A lone tyrosine sits among the charged and aliphatic side chains of a mostly helical binding site on tubulin-specific chaperone A, from a yeast of the Saccharomycodaceae. The binder is a nanobody, numbered sequentially rather than by an antibody scheme. Every structure and binding effect here is a model's informed guess, not a measurement.

Target: MPPSKLYIKTKALERLLKEEDYYKKELQDQQKLVNTLKDDKSVDPYELKKHIEVLQDTERLFPSLYQKIDEFKVDLENYLKEFSKDSGVSSVQNESSESAPNTNTEAPTANGHGSLSPIDKVEIETLQPLIDELLQKATLAVKNFNSLH

Starting nanobody: QVQLVESGGGSVQAGGSLRLSCAASGTTFPINLRGWFRQAPGKEREGVAALNTVKGTTYYADSVKGRFTVSLDNAKNTVYLQMNSLKPEDTALYYCAALVLRRGPSGYLSPSYYWGQGTQVTVSA

Predicted complex (target, then binder):
């Protein structure tokens, strides 16, 4: 069974937040290494420079990463809002949303045009805690990045 | 991990009844969504019935309300679809579906979908 659009959009945001966690840890480890080497007078300056370049390469990943996190967050929010408008109820399942940055293929699990299948109804009820957690984490991540830059 | 095995399909005359079964194995944790969908030749897939195992709520497609009933036997980890007053338009391949939501090693809740191979239901006029 191919996954729903809701599932795809939810997993796409989740993946980006996992990437954020990974690269933040990588950056922290690289910063600690550079700091240790700077304090060591016996270290070859060329070797230190190589580690500084690796650190800078990692740092360069973050602006586009947070841009994508924000774009995927907004895409998921818009998808959920579209359903809420359609049914007059928040938190019901939905159909297509508009979004410029869409990395998903269509999921053929839902066939309704404004009508939710029984499976869609239970899916949104089941995924709601995950969606809330991801949207909250994405909002905080983007806010924290913007406050430092 | 989770395996779903469907049974109970077959041929019946209009007005008849069938009960489909979907046994789940390979898990010790609860399955949050238990549902049924169907696909007839040349048509798109249709969600038929679903059970939210946490809330205990059930939902049905308008086309089957009052005729189909979904139920769960927790001891057998098996969901049923009782189909009464069958019509020729109910002819389709019927699939069960499951959604599991668990917190994974990354600390995020991680959803996983599972589905069976399907069981054929044929309703003759």
């Amino acid at each position: 069974m191919p996954p729903s659009k809701l599932y795809i959009k939810t997993k796409a945001l989740e993946r980006l937040l996992k990437e954020e966690d990974y690269y933040k840890k990588e950056l922290q480890d690289q910063q600690k290494l550079v700091n240790t080497l700077k304090d060591d007078k016996s270290v070859d300056p060329y070797e230190l420079k190589k580690h500084i370049e690796v650190l800078q390469d990692t740092e360069r990943l973050f602006p586009s990463l947070y841009q994508k996190i924000d774009e995927f967050k907004v895409d998921l929010e818009n998808y959920l809002k579209e359903f809420s408008k359609d049914s007059g109820v928040s938190s019901v399942q939905n159909e297509s949303s508009e979004s410029a940055p869409n990395t998903n293929t269509e999921a053929p699990t839902a066939n309704g045009h404004g009508s939710l299948s029984p499976i869609d109804k239970v899916e949104i009820e089941t995924l709601q805690p995950l969606i809330d957690e991801l949207l909250q984490k994405a909002t905080l991540a983007v806010k924290n990045f913007n406050s430092l830059h | 991990q989770v395996q779903l095995v469907e049974s109970g399909g077959g041929s019946v005359q209009a007005g008849g009844s069938l009960r489909l079964s979907c046994a789940a194995s390979g898990t010790t944790f609860p399955i949050n969504l238990r549902g049924w969908f169907r696909q007839a030749p040349g048509k798109e897939r249709e969600g038929v019935a679903a059970l939210n195992t946490v809330k205990g709520t059930t939902y049905y497609a308008d086309s089957v309300k009052g005729r189909f009933t979904v139920s769960l036997d927790n001891a057998k980890n098996t969901v049923y679809l009782q189909m009464n007053s069958l019509k020729p338009e109910d002819t389709a391949l019927y699939y069960c579906a499951a959604l599991v939501l668990r917190r994974g090693p990354s600390g995020y809740l991680s959803p996983s979908y599972y589905w069976g191979q399907g069981t054929q239901v044929t309703v003759s006029a």

Each mutant is compared with the template, the best nanobody so far.

## Positions 51 and 113

Is L51F/Y113R predicted to bind more strongly or more weakly? More weakly. In CDR3, Arg113 still touches target Tyr7 but trades tyrosine's packing and hydrogen bond with target Glu123 for a salt bridge. In CDR2, Phe51 makes no steady contact, while neighboring Ala50 loses target Pro118. Either mutation could be responsible.

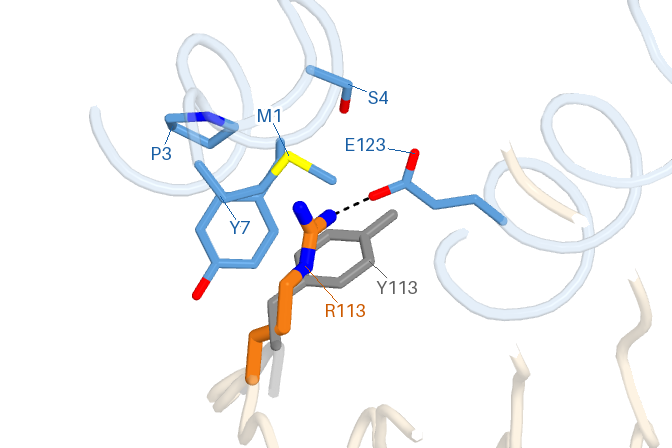
Y113R near target Tyr7 and Glu123, with the old side chain gray, the new one orange and target residues blue. Here and below, any dashes link polar atoms that lie close in one sampled model; the text goes by what most predictions agree on, which may be fewer bonds.

## Positions 33, 99 and 112

What does L33I/L99K/S112I do to predicted affinity? It falls sharply, and no reliable pose emerges. The template's Leu33, in CDR1, rests on target Val122 and Glu123, and its Leu99, in CDR3, on Glu123, Thr126 and Leu127; Ser112 only grazes target Tyr7. Lysine's charge may suit the partly greasy patch poorly.

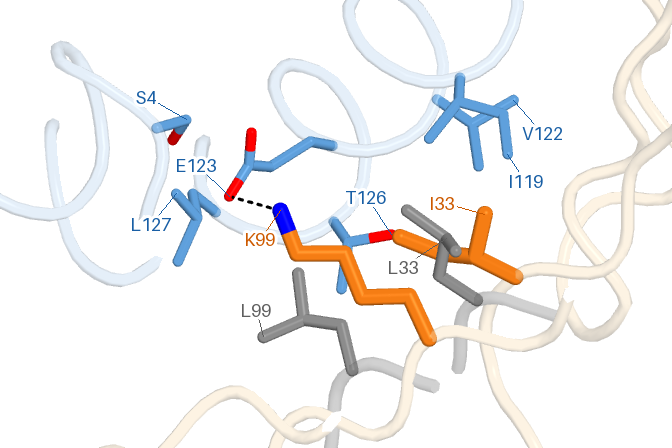
L33I and L99K near target Val122, Glu123, Thr126 and Leu127.

## Positions 50 and 103

Would you expect A50I/R103I to loosen the hold? Yes, greatly: the model cannot place this mutant with confidence. Isoleucine may crowd the spot where Ala50 meets target Pro118, Ile119 and Val122, and it cannot replace the salt bridge from CDR3's Arg103 to target Glu133.

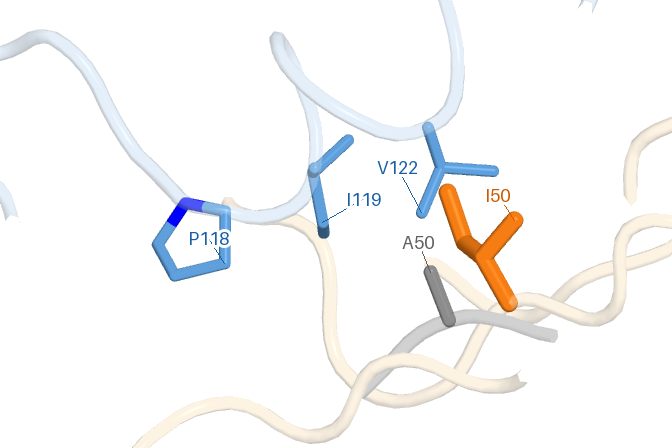
A50I beside target Pro118, Ile119 and Val122.

## Positions 108 and 111

Does Y108S/P111A bind more strongly or more weakly in the prediction? More strongly, and it becomes the template. Ser108 gives up tyrosine's broad contact, including target Glu14, Lys18 and Lys137, a loss that hardly explains the result. Ala111 sheds proline's packing but keeps a backbone hydrogen bond to target Tyr7 and adds one to Lys11. Smaller residues may let CDR3 settle better.

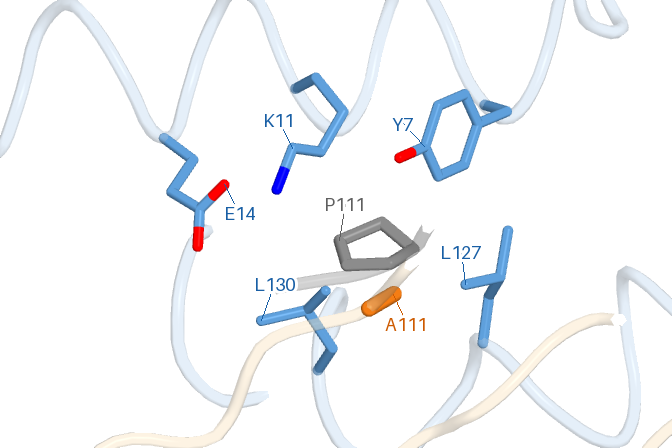
P111A near target Tyr7, Lys11, Leu127 and Leu130.

## Positions 99 and 109

How does computed affinity respond to L99M/L109G? It decreases. Met99 keeps leucine's partners, but Gly109 loses the side chain that lay against target Pro129, Leu130 and Glu133. That missing nonpolar cover is the likelier cause.

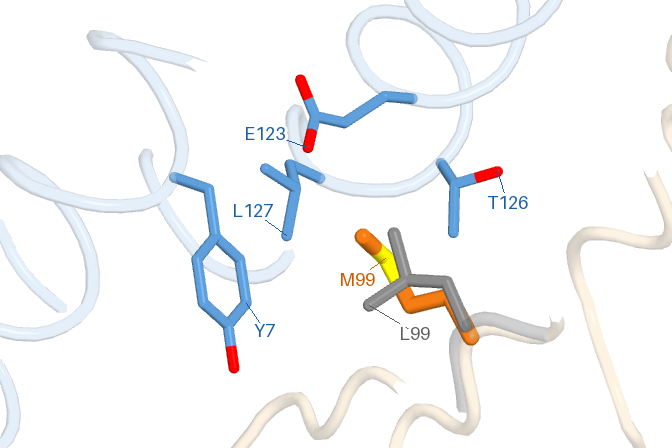
L99M near target Tyr7, Glu123, Thr126 and Leu127, with the old binder laid onto the new pose.

## Positions 99, 101 and 113

Should L99Q/L101F/Y113D loosen the modelled grip? Yes, severely, leaving no trustworthy pose. Glutamine makes position 99 polar, phenylalanine adds bulk where Leu101 meets target Pro129 and Leu130, and aspartate puts a negative charge where Tyr113 bonds to target Glu123. Any of these could hurt.

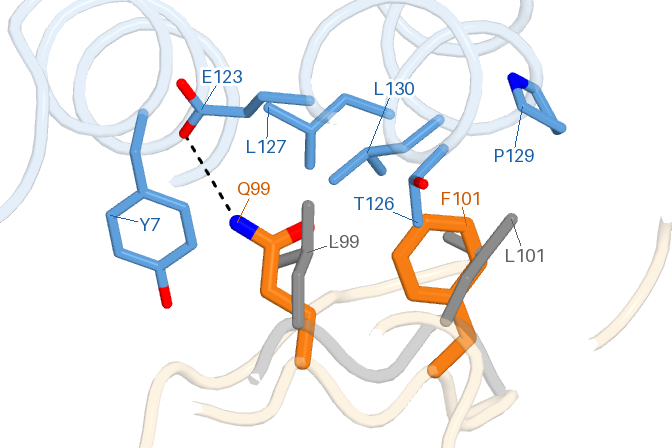
L99Q and L101F near target Thr126, Leu127, Pro129 and Leu130.

## Positions 109 and 111

Is predicted binding stronger or weaker with L109H/A111W? Weaker. His109 leaves target Pro129 and bonds to Lys11 and Glu14. Trp111 packs widely but loses alanine's backbone bonds to target Tyr7 and Lys11. The pose shifts, suggesting that the large ring fits only by displacing the nanobody.

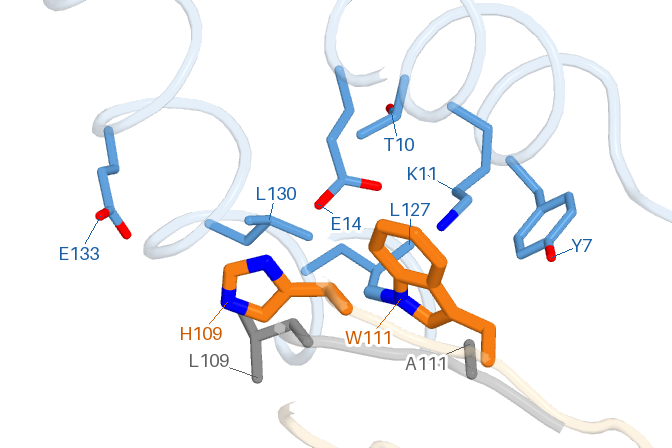
A111W and L109H near target Tyr7, Lys11, Glu14 and Leu130, with the old binder laid onto the new pose.

## Positions 109, 112 and 113

What effect does L109R/S112Y/Y113I have on computed affinity? A large decrease. Arg109 forms a salt bridge with target Glu133 but lets go of Pro129. Ile113 loses target Glu123, and Tyr112, like serine, only brushes target Tyr7. The new charge pair apparently cannot offset the losses.

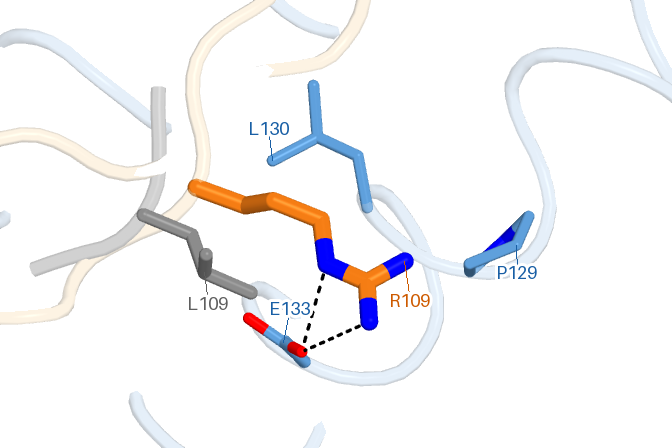
L109R near target Pro129, Leu130 and Glu133.

## Positions 29, 110 and 112

Would you expect F29Y/S110T/S112G to loosen the hold? No, the predicted hold tightens, and this becomes the template. Thr110 hydrogen-bonds to target Glu14, which serine merely grazed. Tyr29 and Gly112 add no contact, but glycine may let the loop adjust: binder Leu109 and Tyr113 gain backbone bonds to target Glu133 and Tyr7, respectively, although Tyr113 loses its bond to Glu123.

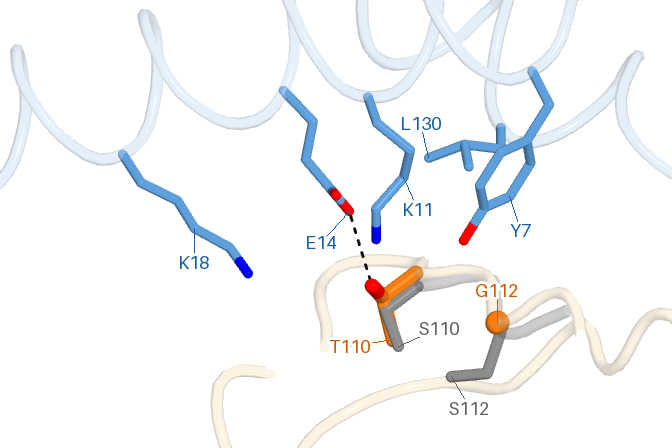
S110T and S112G near target Tyr7 and Glu14.

## Positions 55, 101 and 104

Stronger or weaker: how is K55S/L101V/G104P predicted to bind? Neither; it is about equal, so the template stays. Val101 touches target Thr126 in place of leucine's Pro129 and Leu130, perhaps an even trade. Ser55 loses only a glancing contact with target Glu125, and position 104 makes no steady contact either way.

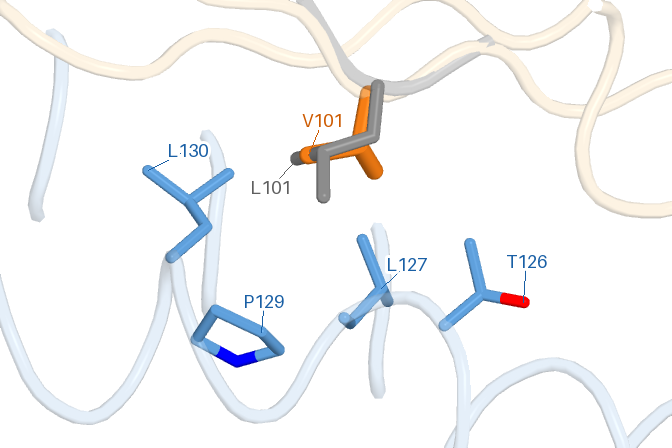
L101V near target Thr126, Pro129 and Leu130.

## Positions 99, 103 and 111

Where does L99I/R103G/A111Y take predicted affinity? Far lower. Ile99 keeps only target Glu123 among leucine's partners, and Gly103 forfeits the salt bridge to target Glu133. Tyr111 replaces alanine's backbone bonds with packing, and the pose shifts, as it does with tryptophan there.

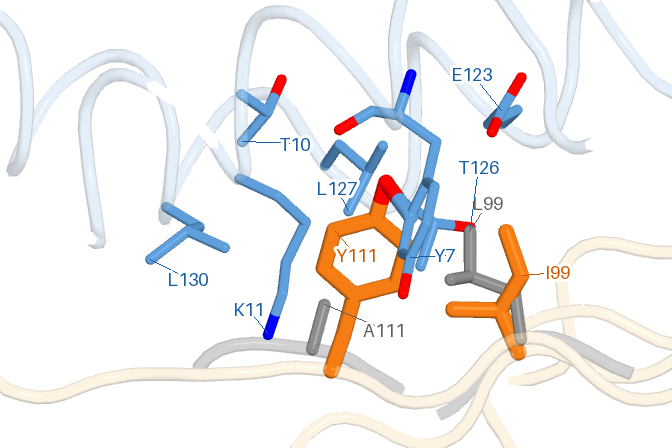
A111Y and L99I near target Tyr7, Lys11, Glu123 and Leu127.

## Positions 52, 99 and 110

Is N52W/L99I/T110N expected to loosen the hold? Yes, by a lot. In CDR2, Trp52 still packs on target Val122 but loses asparagine's hydrogen bond to Glu125, while Asn110 loses threonine's bond to target Glu14. Ile99 misses target Tyr7 and Glu123, perhaps because it branches closer to the backbone than leucine.

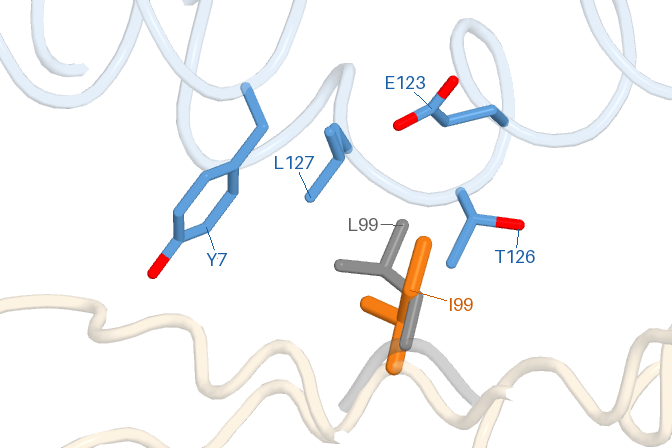
L99I near target Tyr7, Glu123, Thr126 and Leu127.

## Positions 99 and 109 again

Does L99A/L109Q strengthen or weaken modelled binding? It weakens it greatly. Gln109 keeps leucine's contacts and adds hydrogen bonds to target Glu133 and the Pro129 backbone. Ala99, however, loses all steady contact, so the gap over target Thr126 and Leu127 is the main suspect.

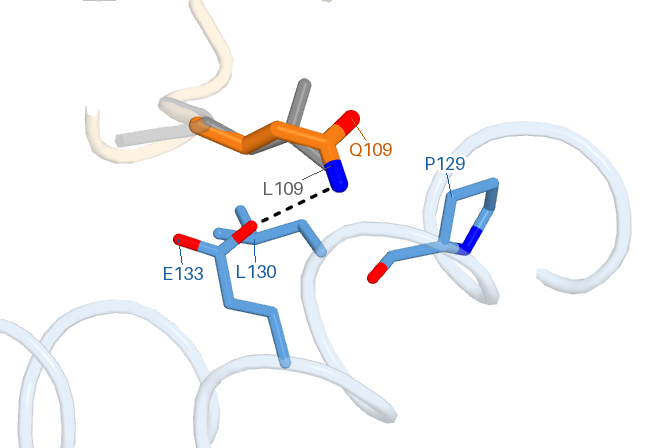
L109Q near target Pro129, Leu130 and Glu133.

## Positions 110, 111 and 113

What happens to predicted affinity with T110S/A111P/Y113L? It drops steeply. Ser110 loses the hydrogen bond to target Glu14. Pro111 and Leu113 both pack against target Tyr7, but the backbone bonds from these positions to Tyr7, and from 111 to Lys11, disappear. Packing seems a poor substitute here.

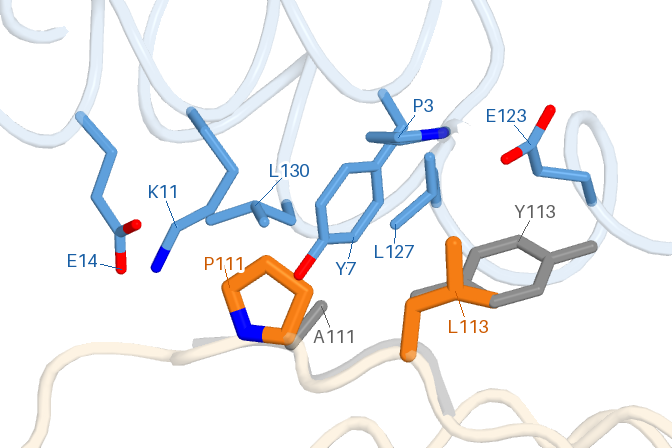
A111P and Y113L near target Pro3, Tyr7 and Lys11.

## Positions 101, 102 and 113

Would L101V/R102Y/Y113N loosen the computed hold? No, it tightens it, and all these mutations are kept. Val101 again moves to target Thr126, and Tyr102 makes no steady contact. Asn113 gives up target Pro3 and the backbone bond to Tyr7, but packs on Met1 and bonds to its backbone. Binder Ala97 and Tyr114 also engage Met1, so securing the target's N-terminus may explain the gain.

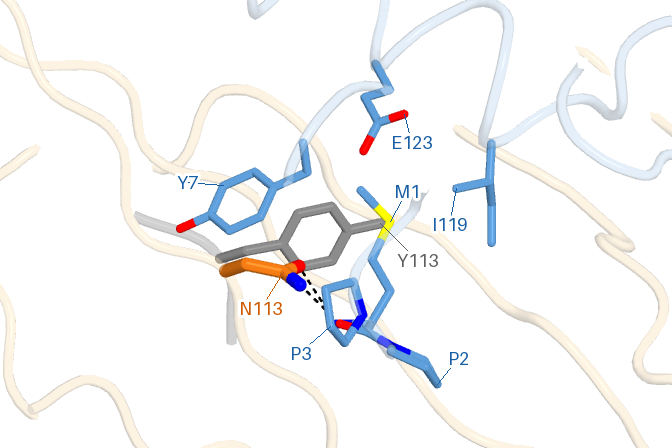
Y113N near target Met1, Pro2, Pro3 and Tyr7.

## What does this target want?

That last mutant is the best overall, predicted to bind far better than the start. It carries F29Y/L101V/R102Y/Y108S/S110T/P111A/S112G/Y113N.

Final nanobody: QVQLVESGGGSVQAGGSLRLSCAASGTTYPINLRGWFRQAPGKEREGVAALNTVKGTTYYADSVKGRFTVSLDNAKNTVYLQMNSLKPEDTALYYCAALVVYRGPSGSLTAGNYWGQGTQVTVSA

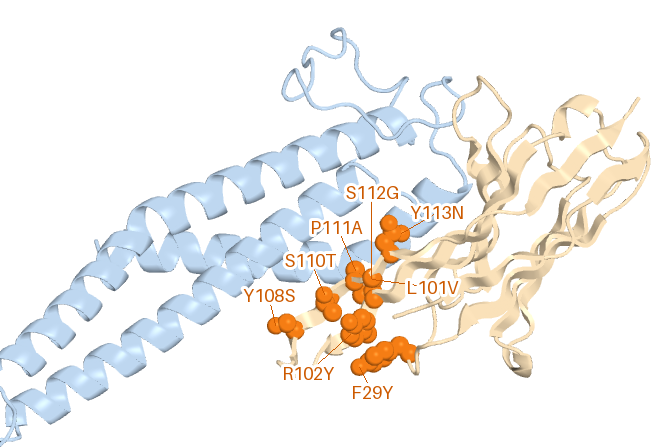
The final complex, with the target pale blue, the binder pale orange and side chains that differ from the start as orange spheres.

No mutation is tested alone, so preferences at single positions are inferences. The predictions favor a nonpolar center: binder Leu99 over target Thr126 and Leu127, Leu109 over Pro129 and Leu130, and Leu33 and a small Ala50 against Val122. Around it they favor polar partners for the target's glutamates: binder Asn52 and Tyr59 for Glu125, Arg103 for Glu133, and Thr110 for Glu14.

They also favor small residues at binder positions 108, 111 and 112, with backbone bonds from 111 to target Tyr7 and Lys11, and a compact polar Asn113 beside target Met1. Position 101 accepts leucine or valine. The predictions argue against replacing Leu99, putting bulky rings at 111, or giving up established hydrogen bonds for extra packing.